Nanobody variants against a DUF1877 protein

Our target is a DUF1877 family protein from Paenibacillus: MKIYRLDELEGSCYIEVLPGPYRNRCWNVDSIYMDEETFGYLESAVEKEYEPYDHYAFNELDAERWRRIVNRLEETLIFLKGRPQAEELKEHIGFIFTSSETDFIEALEENMDQLIRLMQEFVDWIAFQLQNHKVISILGI

Our starting binder is a nanobody of 115 residues: QLQLVESGGGLVQAGGSMRLSCAASRNIINYDVGWHRQAPGKQRELVAKILYDFTFSADSVKGRFTISRDNTKNTVYLQMNSLKVEDTAVYYCAAERSFGDEEYWGQGTQVTVSS

Predicted starting complex, target first:
């Protein structure tokens, strides 16, 4: 469970989060990347604040939408740091594959710690990018 | 190393106001800076946090407490209004940065709200 830079990628099955609008190409050097399962944990926060969101499309979100998404992710961080029981998780985070929830729960404490760290890193990166950009794009599969 | 020093705590009557300050030994614009509190017999809880121009406040203080910063003074503030007895706690300033795995805490300042 990790946020990647372009030079760390192996293969081509990543969600790209690009500072600024779509530039008529993928694999931008200033973007961050996550695999589908990892980004899936965050997707409910995006979907709740930006209804047109499409996992299989290129999505451009303005700073107002990202401020709302960040606020929702902060609430999720408080929830996770409270060490919830396994059955509470699916109301707050997304499990994109059939096995995702079961695999997460089998190593719950380790996966929860990794997700807390990932979500903090993502929030920090979004806040930094919005100092210099009015839009951050999510480029889907 | 980053040093954080809290100030502004003390005794205040319910319904009153108080402003806490967290002075940093160097620039903290890139840090996620938060106020936390711990009441006797309770777990430490996040009260408010600020990163760049993004602010967050816990539900228990939303609308009453405001976090802000002055980057020219390397200082983060917590303005506490409409204080309640249940706000009585030791208040801690913390600065975190996910990249680099950095976390720093102040010594805490006591806030006591009397009825």

The site lies on the target's helices, from R67 to I78 and from Q120 to Q131. It mixes acidic residues such as E74, E75 and D124 with nonpolar ones such as V70, W125, A127 and F128. Numbering runs sequentially along each chain and follows no antibody scheme.

Every structure and outcome here is a computed view of the interface, not a laboratory measurement. In each round we mutate the best binder so far, called the parent, and compare the variant with it.

We begin with S98A, in CDR3. The serine rests against the target's E121 and hydrogen bonds to its D124. This mutation may render the binder far more potent than its parent, and we carry it forward. The alanine only grazes D124, but the binder's F99 leaves E121 to lie against D124 and W125, with a backbone hydrogen bond to D124. The binder's D53, meanwhile, loses its links to the target's R67 and Q131. Removing the hydroxyl probably lets the loop settle into a better position.

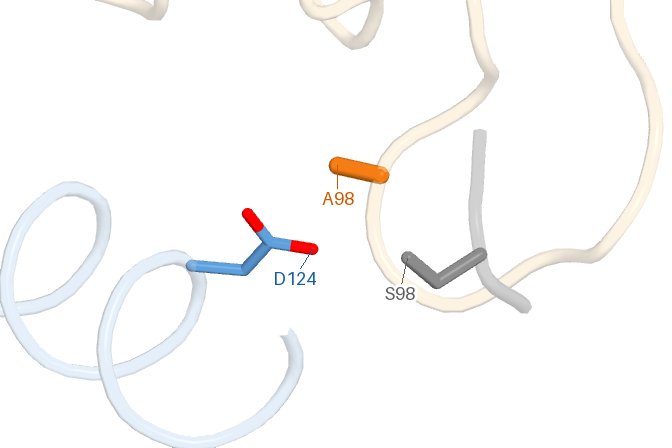
S98A beside the target's D124, with the old binder laid onto the new pose, the old side chain in gray, the new one in orange and the target in blue. Throughout, dashed lines are the polar contacts of just the one model drawn; some don't hold up in repeat predictions, and the text doesn't count them.

Round two is F54V, in CDR2, where the phenylalanine sits among the target's R67, V70, A127 and L130. The prediction lists its effect on binding as strongly unfavorable. No reliable pose emerges, so we can only infer that this parent depends on the surface the ring covers.

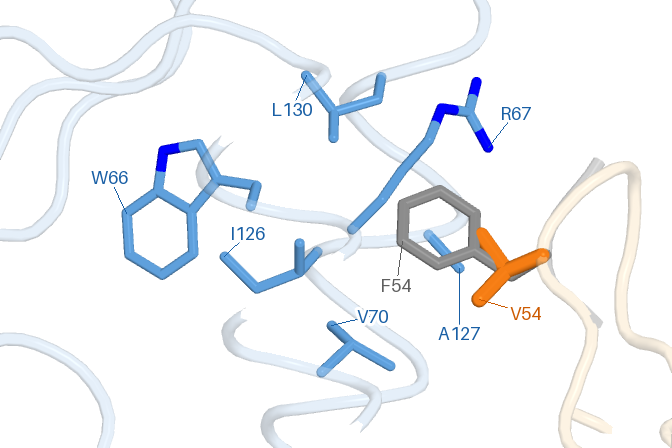
F54V laid onto the parent's pose, near the target's R67, V70, A127 and L130.

Round three pairs F56S with D101K. The binder's F56 lies across the target's N71, E74, E75 and I78, while its D101 just brushes the target's R117. The expected effect on affinity is severely detrimental. The variant cannot be placed with confidence. Losing the broad ring is a plausible cause, but we cannot separate it from the charge reversal.

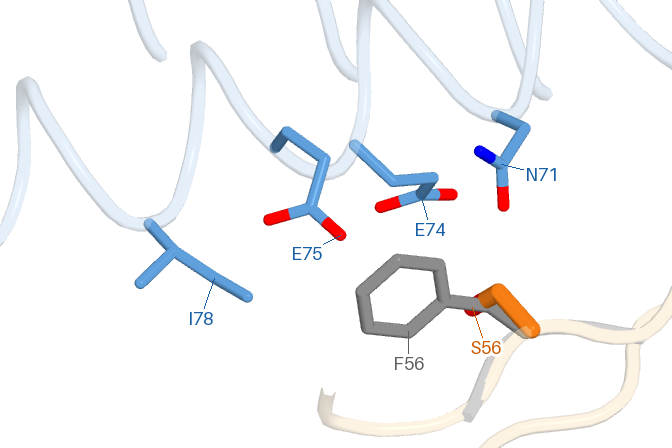
F56S laid onto the parent's pose, with the target's N71, E74, E75 and I78.

Round four, F54Y, adds a hydroxyl to the ring that meets the target's R67, V70, A127 and L130. If we introduce it, we should see much looser binding. There is no dependable pose, and perhaps this largely nonpolar patch has neither room nor a partner for the hydroxyl.

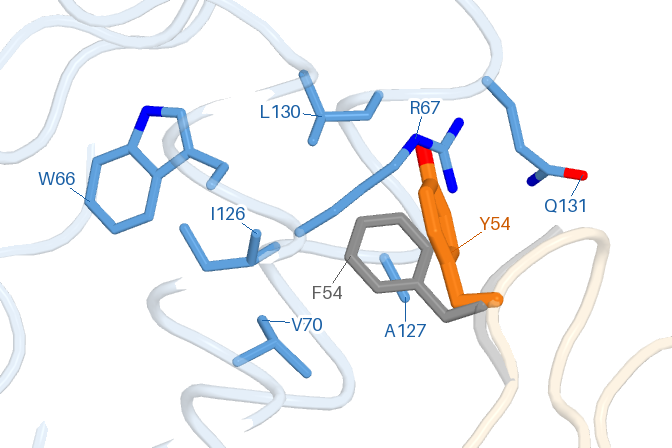
F54Y laid onto the parent's pose, near the target's R67, V70, L130 and Q131.

In round five we model F56H, replacing the ring that spans the target's N71, E74, E75 and I78. It appears to impair binding badly, and the binder's placement is uncertain. Histidine is smaller and more polar, so it may be a poor cover for I78 and the carbon stems of the glutamates.

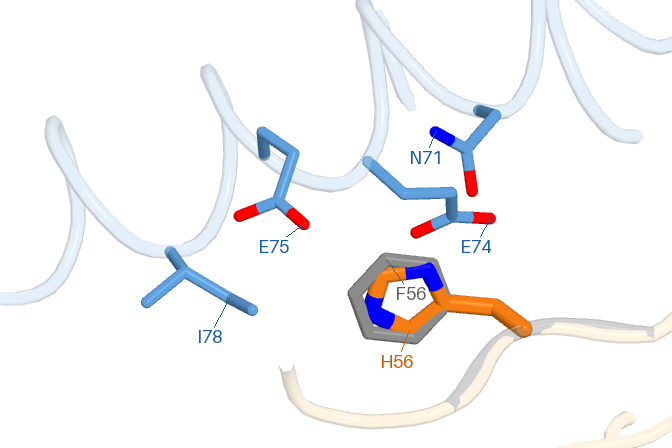
F56H laid onto the parent's pose, facing the target's N71, E74, E75 and I78.

Round six combines K49E and Y52H. The lysine forms a salt bridge with the target's E74, and the tyrosine leans on its A127, F128 and Q131. If tested, this pair should come out far behind the parent. No convincing complex is found. A glutamate would probably repel E74, and a histidine would offer less surface, so either could be responsible.

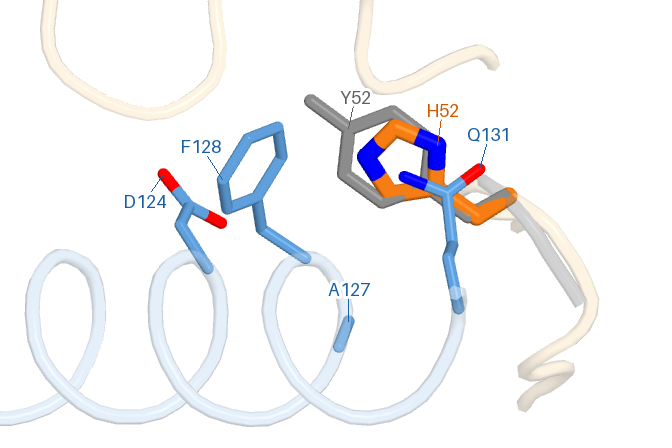
Y52H laid onto the parent's pose, with the target's D124, A127, F128 and Q131.

Round seven, D101N, neutralizes an aspartate in faint contact with the target's R117. It may leave the binder far less potent than the parent. The asparagine has no consistent partner, and the nanobody adopts a different pose. So slight an original contact does not explain so large a loss.

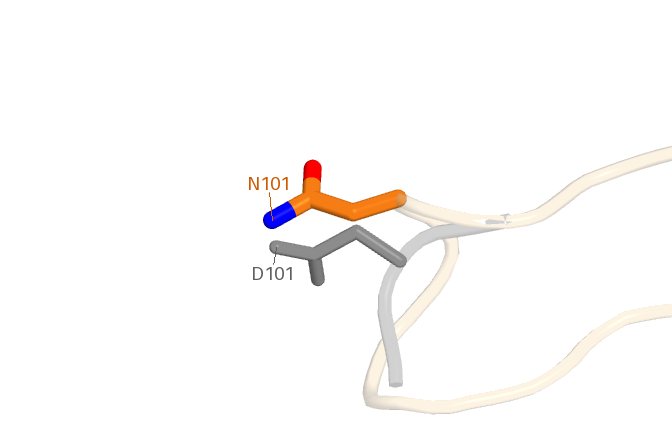
D101N with the old binder laid onto the new pose and no target residue near enough to draw.

Round eight is A98R, at the alanine that grazes the target's D124. Its effect on binding is predicted to be very unfavorable, with no trustworthy pose. Although arginine complements the nearby charge, its bulk may keep the loop from lying close to the helix.

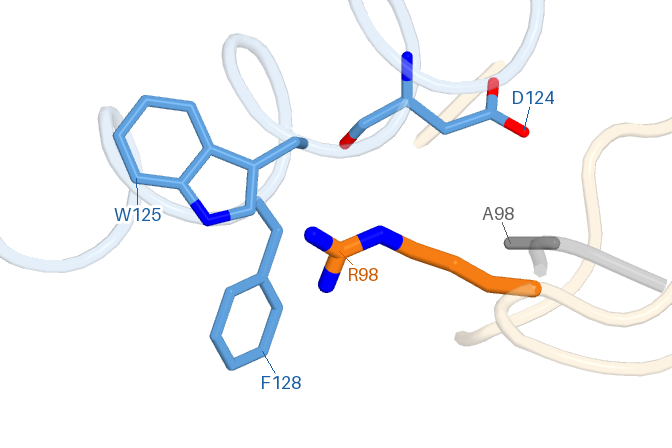
A98R with the target's D124, W125 and F128.

Round nine is F99Y. The phenylalanine lies against the target's D124, W125 and F128, and its backbone bonds to D124. The computed effect on affinity is detrimental. Tyrosine keeps the packing and hydrogen bonds to the backbone of D124 and W125, while the binder's K49 gains a bond to the target's Q120. These contacts do not account for the decline, though stripping water from the hydroxyl may cost more than the bonds repay.

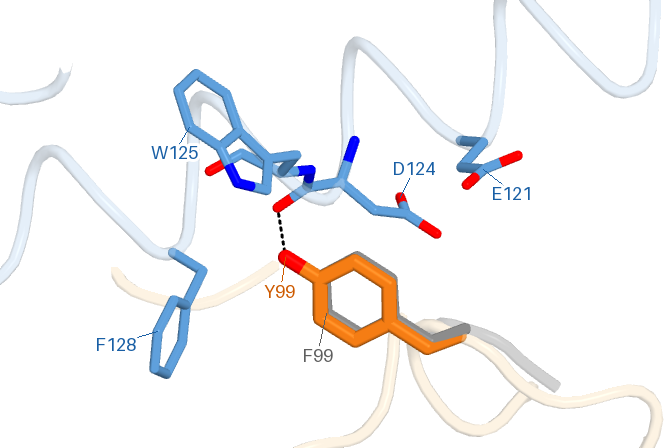
F99Y among the target's E121, D124, W125 and F128.

Round ten, F54L, returns to the ring set against the target's R67, V70, A127 and L130. With leucine there, we expect much looser binding. The pose is unresolved, which suggests that nonpolar character alone cannot stand in for the ring in this parent.

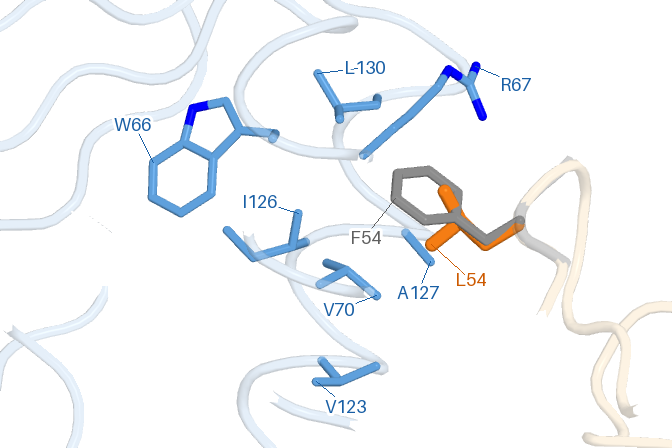
F54L laid onto the parent's pose, near the target's R67, V70, I126, A127 and L130.

In round eleven we model D32A with E96R. The binder's D32, in CDR1, sits near the like charge of the target's D124, and its E96, in CDR3, just reaches the target's Q120. The pair appears to enhance binding greatly, and this variant becomes the parent. The alanine makes no lasting contact, while the arginine lies along Q120 and forms a salt bridge with D124. Shedding two acids and adding a base plausibly suits this acidic surface, though we cannot divide the credit.

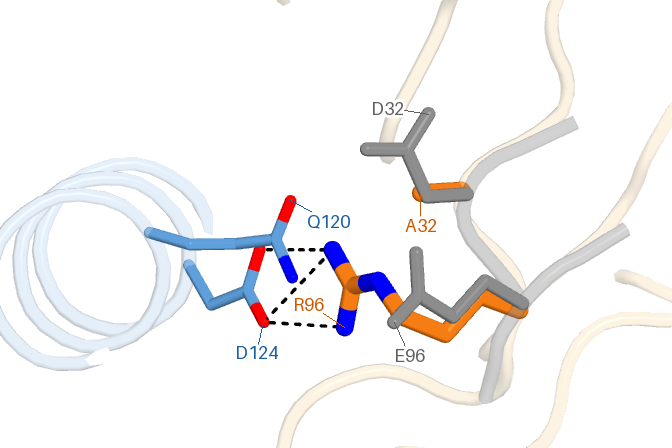
E96R and D32A with the target's Q120 and D124.

Round twelve joins Y52S and F54Y. The tyrosine at 52 covers the target's A127, F128 and Q131, and the phenylalanine at 54 now touches its I126 as well as R67, V70, A127 and L130. In a test, this variant should trail the parent by a wide margin. It has no reliable pose. F54Y already fared poorly alone, so the cost of losing Y52 remains unclear.

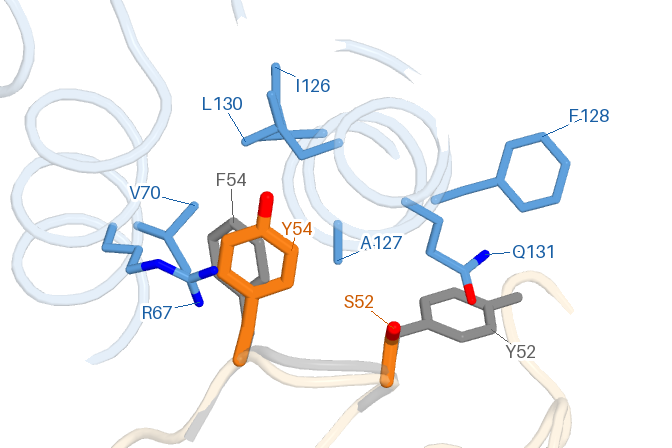
F54Y and Y52S laid onto the parent's pose, near the target's V70, A127, F128 and Q131.

Round thirteen, F56N, puts a small amide in place of the ring over the target's N71, E74, E75 and I78. It is predicted to make the binder far less potent. The asparagine only skims N71 and E74, and the binder's F99 loses touch with the target's F128. As with serine and histidine, the likely problem is the loss of a broad nonpolar face.

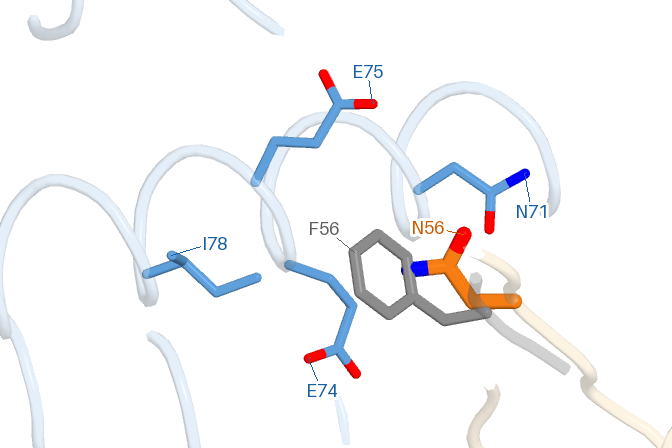
F56N with the target's N71, E74, E75 and I78.

Round fourteen combines F54Y and A98G, changing the ring in the patch around the target's V70 and the alanine beside its D124. The predicted effect on binding is strongly unfavorable. The binder docks differently, with the tyrosine against the target's R5, I32, W125 and F128 and bonded to E121, and the glycine grazing A127. This fits the idea that tyrosine suits the original patch poorly, though glycine could also loosen CDR3.

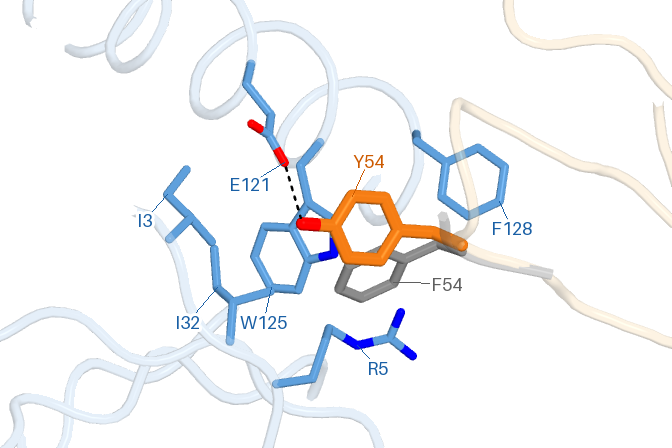
F54Y with the old binder laid onto the new pose, near the target's R5, I32, E121, W125 and F128.

Round fifteen pairs F54H with R96D. The phenylalanine occupies that same patch around V70, and the arginine contacts the target's Q120 and D124. The modeled effect on affinity is highly detrimental. In an altered pose, the histidine bonds to the target's R5 and rests on R5 and W125, while the aspartate bonds to Q131. Repulsion from D124 and a more polar ring could both contribute.

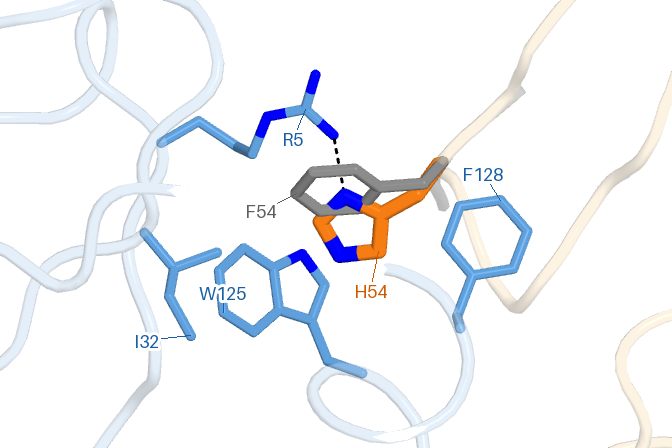
F54H with the old binder laid onto the new pose, near the target's R5, I32, W125 and F128.

Round sixteen is L51I, at a CDR2 leucine that touches the target's D124 and A127. If we introduce it, we should see binding hold about steady, so the parent stays. Isoleucine meets the same residues, presumably because it is so similar in size and chemistry.

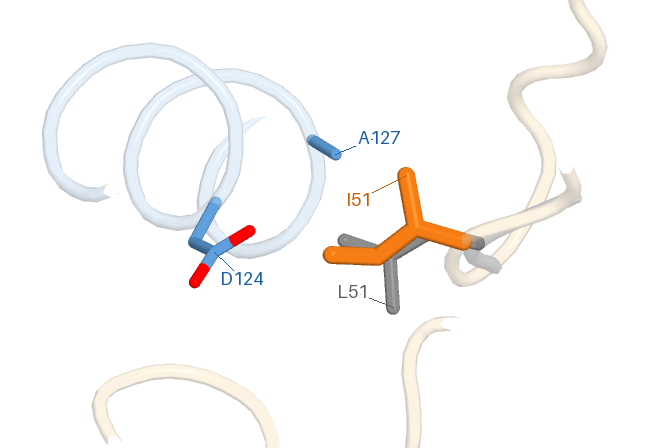
L51I with the target's D124 and A127.

In round seventeen we model F54V with S57Y. The phenylalanine contacts the target's R67, V70, I126, A127 and L130, and the serine brushes its E75. The pair appears to enhance binding, and we keep both. The valine packs only against A127, the tyrosine grazes the target's N71, and the backbone of the binder's T55 gains a hydrogen bond to N71. The binder's F99 loses its contact with F128. CDR2 may be reseating against the helix. Recall that F54V alone did very badly in round two. This variant also carries S57Y, D32A and E96R, so we cannot say which makes valine acceptable.

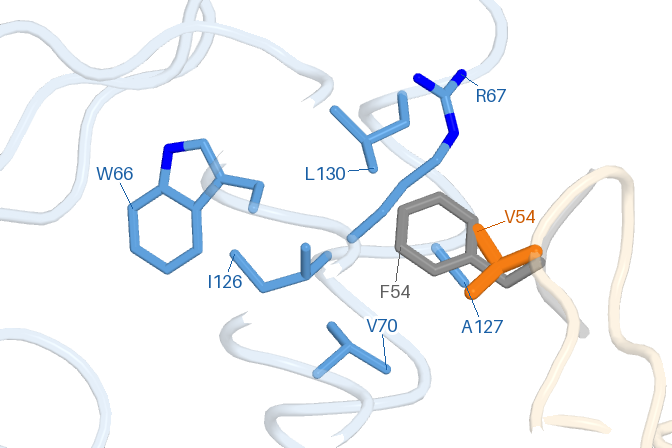
F54V near the target's R67, V70, I126, A127 and L130.

That variant is the best overall, and it is predicted to bind far better than the start. It carries D32A, F54V, S57Y, E96R and S98A: QLQLVESGGGLVQAGGSMRLSCAASRNIINYAVGWHRQAPGKQRELVAKILYDVTFYADSVKGRFTISRDNTKNTVYLQMNSLKVEDTAVYYCAARRAFGDEEYWGQGTQVTVSS

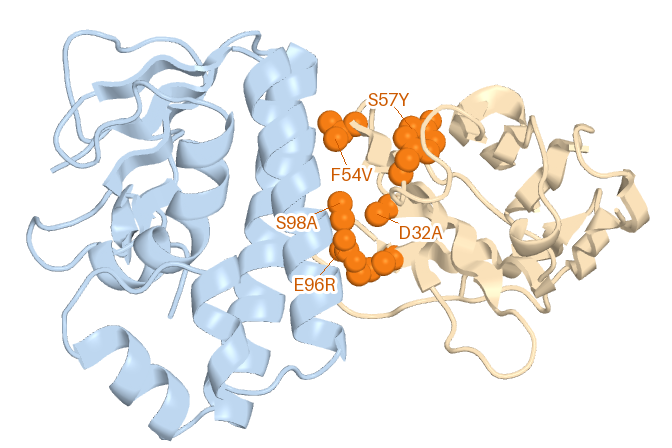
The whole final complex, with the target in pale blue, the binder in pale orange and the side chains that differ from the start as orange spheres.

So what does this target want? The final interface is confidently modeled, and CDR2 and CDR3 carry most of it. The predictions favor well-placed positive charges, with the binder's K49, K62 and R96 pairing with the target's E74, E75 and D124 respectively. They favor phenylalanine at binder positions 56 and 99, alanine at 98, and a neutral 32 alongside the arginine at 96. Leucine and isoleucine serve about equally at 51. Tyrosine at 52 looks worth keeping, though, like K49, it is never changed alone. Position 54 depends on context, favoring phenylalanine, or valine in the company of the other final mutations.

The predictions argue against smaller polar residues at 56, arginine at 98, and an added hydroxyl at 54 or 99. Paired mutations also caution against acids at 49 and 96. Yet they do not favor removing every acid, since both variants that replace the binder's D101 are predicted to bind much more weakly.